# Design review: a minibinder against a Flavobacteriales HIT family protein

The target is a HIT family protein from Flavobacteriales.

Target sequence: MTSIFSKIVKNELNCFKIHEDKNHLAFLDIRPNTKGHTLCIPKKENDYIFDLSEKEFLDLMKFARIVAVGLKKVIDCSRIAISVVGLEINHTHIHLIPINSMDDLNFNYNVSFSEEEMKNIAEKIKDSISY

Starting binder: QRLYFTVIFDDNFNPTVTWNQKDEDAPADRAKLPAILAGIVANEDDDDEEKFLKVFAAIYRHFKKIERRLRRRARQ

Predicted structure:
């Protein structure tokens, strides 16, 4: 069975898209720790990030950096945390989490936004990367 | 055991890396990573993107070394 993220890549499930290149996709997490919490994924289905080659890993990180720079321009936060935690979904993904304290890295709690708010957040971040 | 990690860069672009490895698996290697990363960040010839990618290359190689060690122990 293909992962939920593979279905998003194939346009079989909707997402709040932020950025995309040939091999990668970024979109908002729908259970965000904080406003702007973003996932960056390879389009290739791969479960464990360290099964990627060094080149594949660094290409993903280069993509994630571009997104993180845009995220920092839009979201009022002290830092962007870059986290790899692959226990819940069997598709490699990078969490980009805007934080003001280490408490914001607690995955047991999340914040909620309406669909309209999520579209607005994604568009602002997307626009920051385009410029 | 699968390895996961978090990286945070401060205002001076100094990275802090945390990960789920238990102490008994890599005490000597744990001490080496901060020094390696500090050397990368200190290089005046590299821009921020180059430093960023070198930081993650060092992280990747560090964790692959740990994984090779863990796999050898599992075979014994």
């Amino acid at each position: 069975m293909t992962s939920i993220f593979s279905k998003i890549v194939k346009n079989e499930l909707n997402c709040f898209k932020i950025h995309e290149d040939k091999n990668h996709l970024a979109f908002l997490d729908i259970r965000p720790n904080t406003k702007g919490h973003t996932l960056c994924i390879p389009k290739k289905e791969n479960d464990y990030i360290f099964d990627l080659s060094e080149k594949e890993f660094l290409d993903l990180m280069k993509f994630a950096r571009i997104v993180a720079v845009g995220l920092k321009k839009v979201i009022d936060c002290s830092r962007i945390a870059i986290s790899v935690v692959g226990l819940e979904i069997n598709h490699t993904h990078i969490h980009l989490i805007p934080i003001n304290s280490m408490d914001d890295l607690n995955f047991n709690y999340n914040v909620s936004f309406s669909e309209e708010e999520m579209k607005n957040i994604a568009e602002k971040i997307k626009d920051s990367i385009s410029y | 055991q699968r390895l996961y990690f978090t990286v945070i860069f401060d205002d001076n672009f100094n990275p802090t890396v945390t990960w789920n490895q238990k102490d008994e698996d890599a005490p000597a290697d744990r001490a080496k990573l901060p020094a390696i990363l500090a050397g990368i960040v200190a290089n005046e010839d590299d821009d921020d993107e180059e430093k960023f990618l070198k930081v993650f290359a060092a992280i990747y190689r560090h964790f692959k070394k740990i994984e090779r060690r863990l796999r050898r122990r599992a075979r014994q």

Nothing here has been measured; all structures and effects on binding are a model's predictions.

## 1. K64L/E67N

On the binder's second helix, K64 lies against target F50 and hydrogen-bonds to its backbone, while E67 rests on and hydrogen-bonds to target Y48. Versus the starting design, our first incumbent, the K64L/E67N mutant is probably an equally good binder. N67 preserves the interactions with Y48, but L64 only grazes F50, suggesting that the lysine's contacts are dispensable. The incumbent stays.

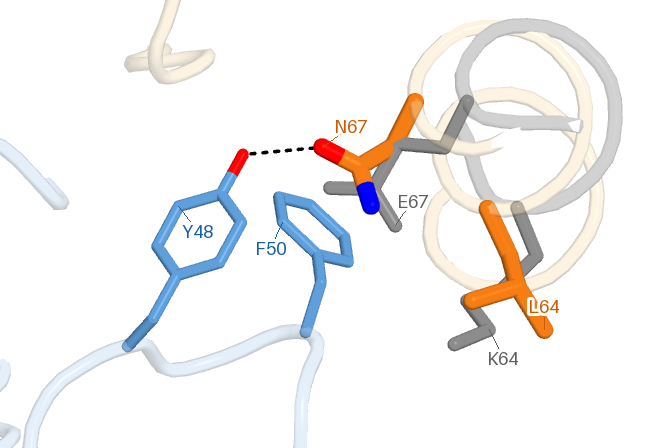
K64L/E67N beside target Y48 and F50, with old side chains gray, new ones orange and target residues blue. The close-ups each come from a single predicted structure, whose polar contacts are dashed; the description keeps to bonds found in a majority of the models.

## 2. R2V/Y4I

In the binder's N-terminal loop, R2 forms a salt bridge with target D47 and leans on Y48; binder Y4 touches target V85. Compared with the incumbent, the binder carrying R2V/Y4I shows essentially no change in predicted affinity. V2 and I4 make backbone hydrogen bonds with target G86 and V84 respectively, while the salt bridge and some contacts of binder L3, F5 and T6 disappear. The loop seems to trade one attachment for a comparable one, and neither replacement is kept.

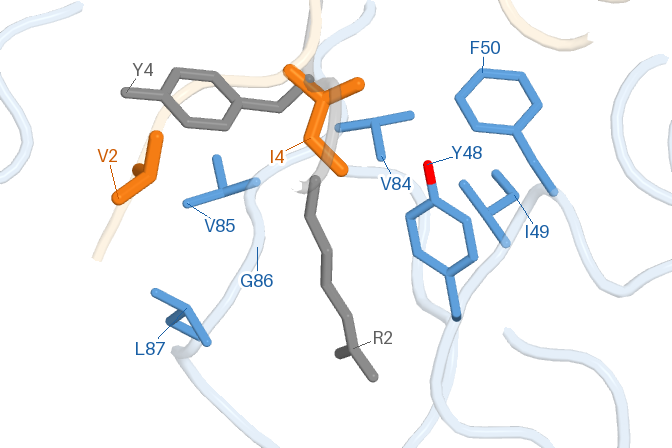
R2V/Y4I with target Y48, F50, V84, V85 and G86.

## 3. I8A/F52L

I8, on the binder's first strand, nestles among target R79, A81, I99 and M102. F52, on its second helix, covers target M61, R65 and I82. The model says I8A/F52L greatly weakens the interface. A8 has no lasting contact, and L52 reaches only R65. Both smaller side chains probably leave hydrophobic surface uncovered, though their shares of the loss cannot be separated.

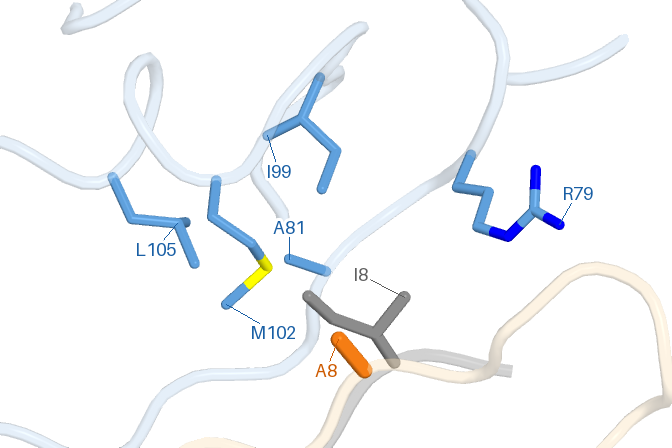
I8A among target R79, A81, I99, M102 and L105.

## 4. F5V/F9M/D11Y

On the binder's first strand, F5 contacts target F50, F57 and V84, and F9 makes a backbone hydrogen bond to target R79. In the following loop, D11 forms a salt bridge with that arginine. Versus the incumbent, F5V/F9M/D11Y is probably the weaker binder.

V5 retains F50 and its backbone pairing with V84 but loses the other packing. M9 makes only glancing contacts, Y11 moves to target K72, and binder I8 parts from target I99. Because binder D10 takes over the salt bridge, poorer contact along the strand is a plausible cause.

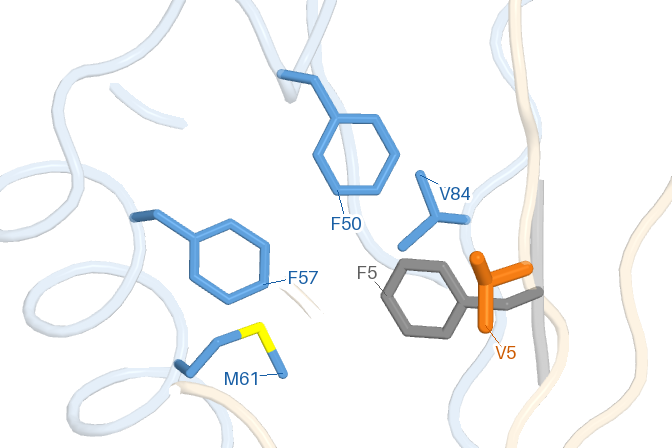
F5V facing target F50, F57, M61 and V84.

## 5. E67L/R71E

Toward the end of the binder's second helix, E67 hydrogen-bonds to target Y48 and R71 skims target D51. Relative to the incumbent, the binder carrying E67L/R71E shows a gain in predicted affinity. L67 gives up the hydrogen bond and lies against both target Y48 and F50, while E71 makes no steady contact. Leucine may suit this aromatic patch, but the charge reversal at 71 could also contribute. Both replacements are carried forward.

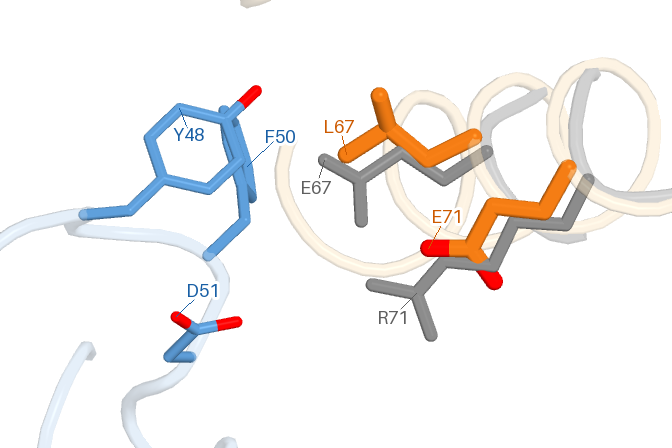
E67L/R71E near target Y48, F50 and D51.

## 6. P34A/E44P/F63L

Binder P34, in the first helix, and E44, in a loop, have no persistent target contact; F63, in the second helix, touches target F50. The model says P34A/E44P/F63L strengthens the interface. L63 still touches F50, and A34 and P44 gain no partners, so the contacts do not explain the improvement. Removing a helical proline and stiffening a loop might help the binder hold its shape. This mutant becomes the incumbent.

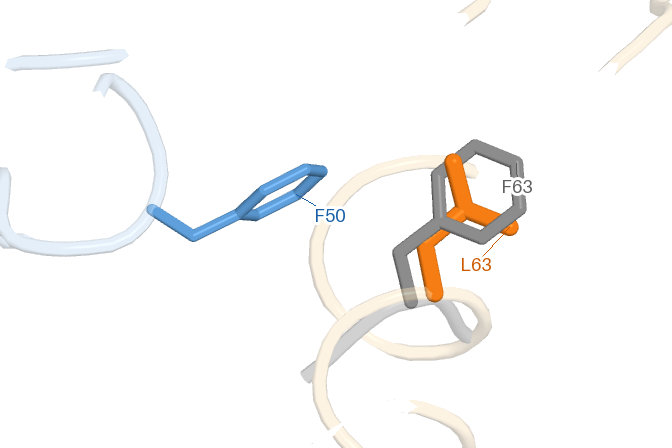
F63L next to target F50.

## 7. D48N/R61N

On the binder's second helix, D48 brushes target R65, and R61 lies along target E54 in a salt bridge. Against the incumbent, D48N/R61N is expected to bind about equally well. N48 has no steady partner, and N61 hydrogen-bonds to E54. A neutral polar contact appears sufficient there, but the incumbent is retained.

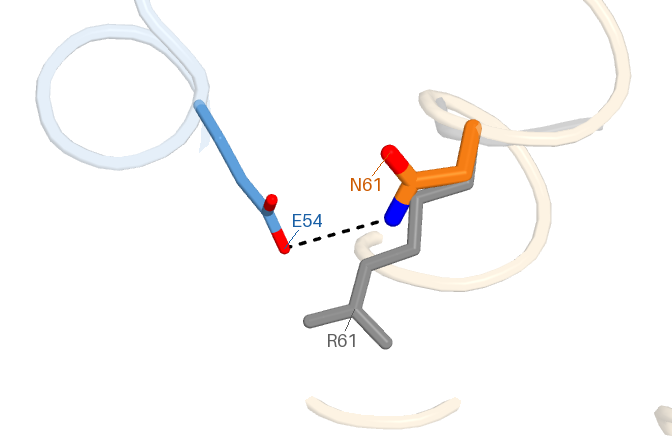
R61N opposite target E54.

## 8. R2K/L3F

In the binder's N-terminal loop, R2 pairs with target D47 and touches Y48, to which binder L3 makes a backbone hydrogen bond. Compared with the incumbent, R2K/L3F shows no real change in computed affinity. K2 and F3 reproduce those interactions, although binder Y4 loses a contact with target L87. Lysine conserves the charge, and a backbone bond needs no particular side chain, which may explain the tolerance. Neither replacement is adopted.

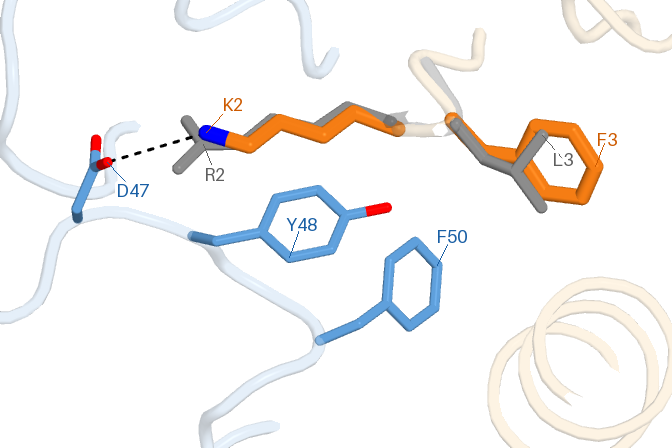
R2K/L3F alongside target D47, Y48 and F50.

## 9. D11M/F52M/Y60R

Binder D11 pairs with target R79, and binder F52 covers target M61, R65 and I82. Y60, midway along the second helix, sits against target F50, S53, E54 and F57 and hydrogen-bonds to the backbone of L52 and E54. According to the model, D11M/F52M/Y60R weakens the interface.

M11 cannot form the salt bridge, and M52 loses I82, which binder F9 picks up. R60 keeps much of the tyrosine's footprint but loses S53 and the bond to E54. Flexible chains may fill these sites less well than rings, although the lost charge pair could matter too.

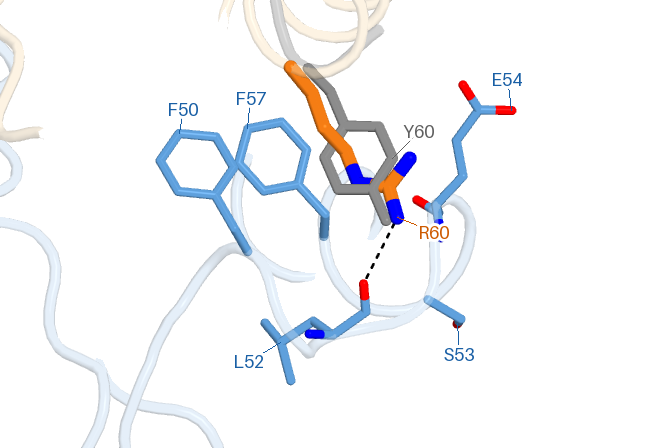
Y60R among target F50, L52, S53, E54 and F57.

## 10. Q1S/R61H

The binder's terminal Q1 only grazes target Y48, while its helical R61 forms the salt bridge with target E54. Versus the incumbent, Q1S/R61H is probably just as good a binder. S1 makes no lasting contact; H61 touches and hydrogen-bonds to E54. As with asparagine, a polar partner seems enough at 61. The incumbent stands.

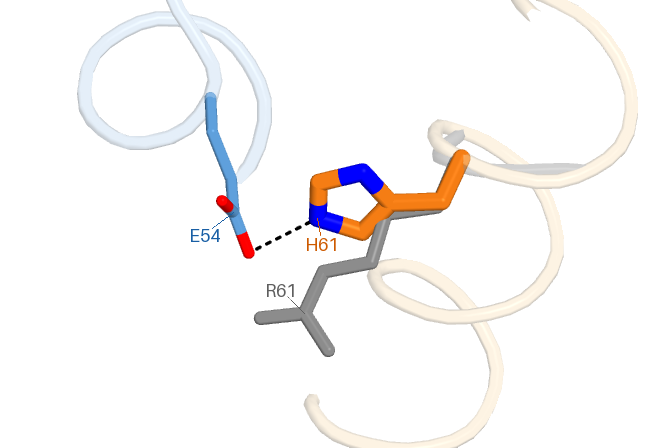
R61H beside target E54.

## 11. R2K/A57P/Y60K

Binder R2 pairs with target D47. Within the second helix, A57 meets target L58, and Y60 occupies the site around target F50, E54 and F57. In comparison to the incumbent, R2K/A57P/Y60K shows a large loss of predicted affinity.

K60 keeps F50, F57 and the backbone bond to target L52, but loses S53 and E54. P57 still meets L58, and K2 lacks the salt bridge this time. Since R2K is tolerated in mutant 8, the likelier causes are the missing ring and a proline that disrupts the helix's hydrogen bonding.

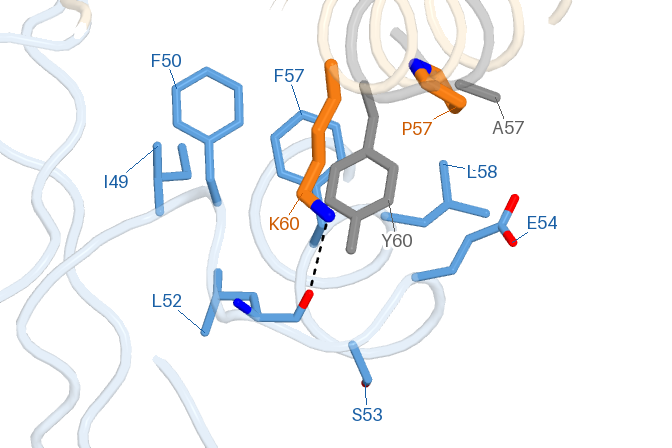
A57P/Y60K with target F50, L52, S53, E54, F57 and L58.

## 12. L53F/A57M/L63Y

Along the binder's second helix, L53, A57 and L63 touch target K62, L58 and F50 respectively. The model says L53F/A57M/L63Y severely weakens the interface. Each new residue keeps its partner, and only the packing of binder R61 against target E54 disappears, so the contacts explain little. All three side chains grow, and their bulk may keep the helix from seating properly.

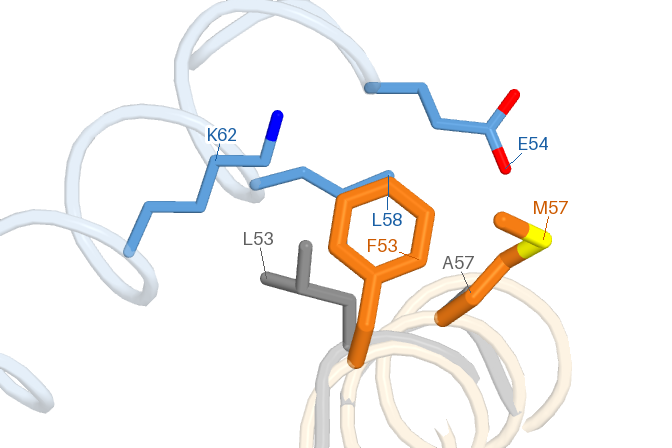
L53F/A57M facing target E54, L58 and K62.

## 13. R2M/F5Y

Binder R2 engages target D47 and Y48, while F5 on the first strand fits against target F50, F57 and V84. Versus the incumbent, R2M/F5Y is predicted to be the weaker binder. M2 shifts to target L87, and Y5 keeps V84 but loses both phenylalanines. Mutant 2 tolerates losing the D47 salt bridge, so suspicion falls on the tyrosine's hydroxyl, which would be costly to bury in a nonpolar site.

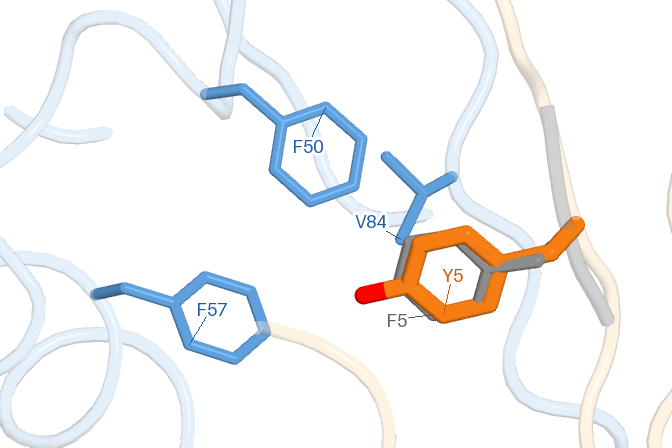
F5Y near target F50, F57 and V84.

## 14. L63F/L67E

Both binder leucines lie against target F50, and L67 also touches target Y48; L63F/L67E restores the starting residues at these helix positions. Compared with the incumbent, this mutant shows about the same predicted affinity. F63 contacts F50, and E67 regains its hydrogen bond to Y48. This cautions against crediting the leucines alone for the gains of mutants 5 and 6, though both stay in the incumbent.

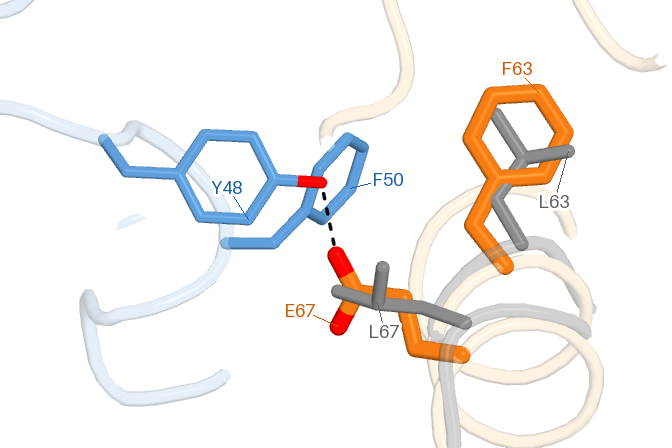
L63F/L67E beside target Y48 and F50.

## 15. L3I/D11N/F56K

In the binder's loops, L3 makes a backbone hydrogen bond to target Y48 and D11 pairs with target R79. F56, on the second helix, presses against target F57, M61 and I82. The model says L3I/D11N/F56K sharply weakens the interface. It cannot place the binder reliably, so the new contacts are unknown. Putting a charged lysine on a hydrophobic patch is the most plausible cause, although it is not tested alone.

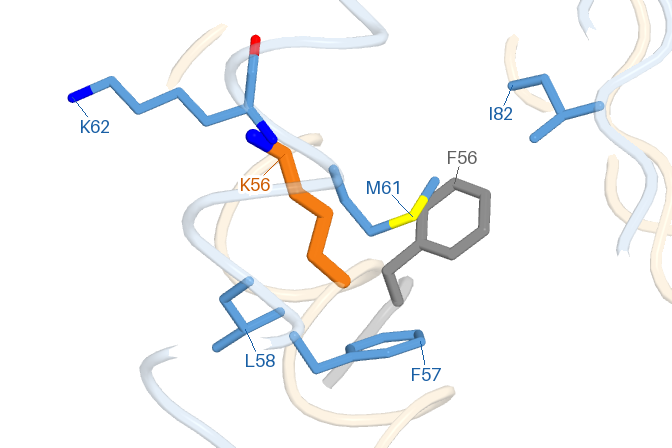
F56K, with the mutant overlaid on the incumbent's pose, near target F57, L58, M61, K62 and I82.

## 16. F52R/K64H

On the binder's second helix, F52 spans target M61, R65 and I82, and K64 hydrogen-bonds to the backbone of target F50. Versus the incumbent, F52R/K64H is expected to bind more weakly. R52 loses M61 and I82 and brings its positive charge close to R65, while H64 touches F50 without the bond. Binder Y4, E49 and F56 also shed contacts. Given the tolerance for K64L, repulsion and lost hydrophobic packing at 52 are the likelier explanation.

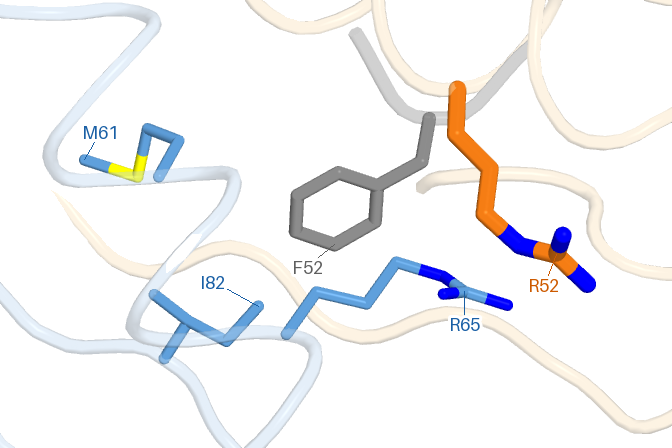
F52R facing target M61, R65 and I82.

## 17. E49Q/L63G/K64A

On the same binder helix, E49 rests against target R65, while L63 touches target F50 and K64 bonds to its backbone. Relative to the incumbent, E49Q/L63G/K64A shows a steep drop in modelled affinity. Q49 keeps R65 and A64 touches F50, but G63 scarcely reaches it. Binder R2 and L3 also let go of target D47 and Y48. Glycine may both remove packing and loosen the helix, though its effect is not isolated.

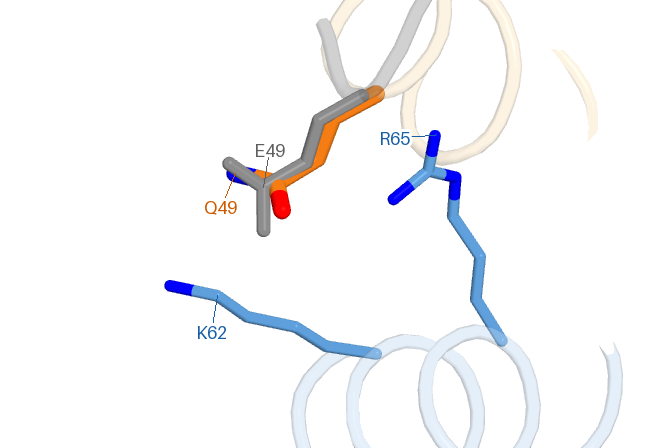
E49Q near target K62 and R65.

## 18. F13M/F56M/L63F

F13, on the binder's second strand, has no steady target contact. On the second helix, F56 meets target F57, M61 and I82, and L63 meets target F50. The model says F13M/F56M/L63F leaves the interface about as strong as before.

M13 gains no partner, F63 keeps F50, and M56 retains only M61; binder F5 and T6 also lose some packing. Set beside the lysine mutant, this suggests that hydrophobicity matters more than a ring at 56. The incumbent is unchanged.

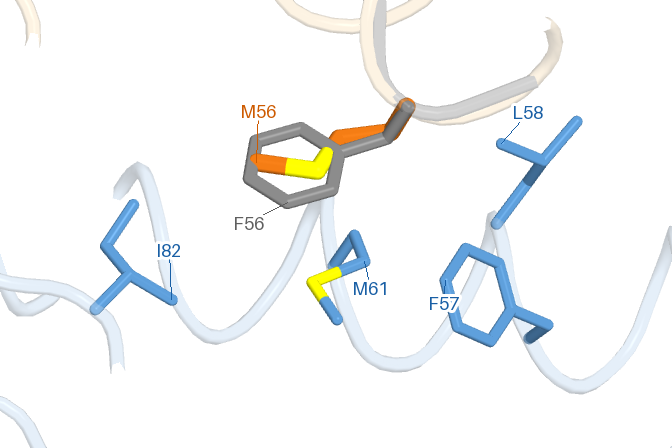
F56M among target F57, L58, M61 and I82.

## The resulting design and what the target wants

The best design is mutant 6, which carries P34A/E44P/F63L/E67L/R71E relative to the start. It is predicted to be a far better binder than the starting design, with a confidently modelled interface.

Final binder: QRLYFTVIFDDNFNPTVTWNQKDEDAPADRAKLAAILAGIVANPDDDDEEKFLKVFAAIYRHLKKILRRLERRARQ

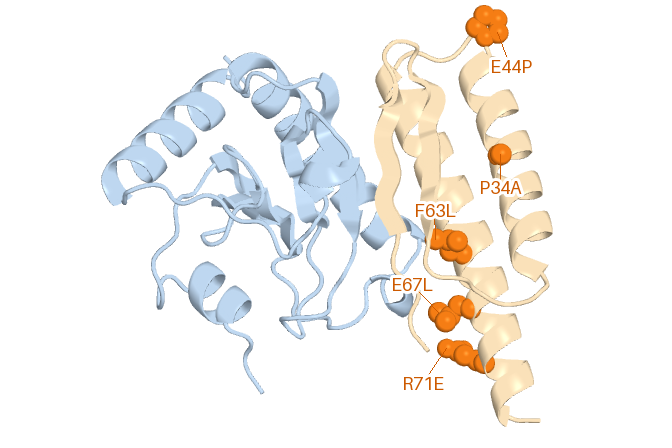
The whole final complex, with the target pale blue, the binder pale orange and side chains that differ from the start as orange spheres.

The predictions favor a binder strand that pairs with the backbone of target I82 and V84, beside a helix covering target F50, F57 and M61. Binder F5, I8, F52 and Y60 appear to carry the interface, although the evidence comes from combined replacements. Favored choices are phenylalanine at 5 and 52, a substantial aliphatic side chain at 8, and tyrosine at 60 for both packing and hydrogen bonding. Position 56 accepts phenylalanine or methionine, and 63 leucine or phenylalanine. D11 is worth keeping opposite target R79, though its own contribution is unresolved.

The binder's N-terminal loop and positions 61, 64 and 67 are more permissive. P34A, E44P and R71E merit retaining despite making no steady target contact, since predicted affinity holds when both new leucines revert.

The predictions disfavor designs that shrink the hydrophobic anchors, add a hydroxyl at 5, or put positive charge at 52, 56 or 60. They also argue against enlarging 53, 57 and 63 together, and against proline or glycine within the contacting helix.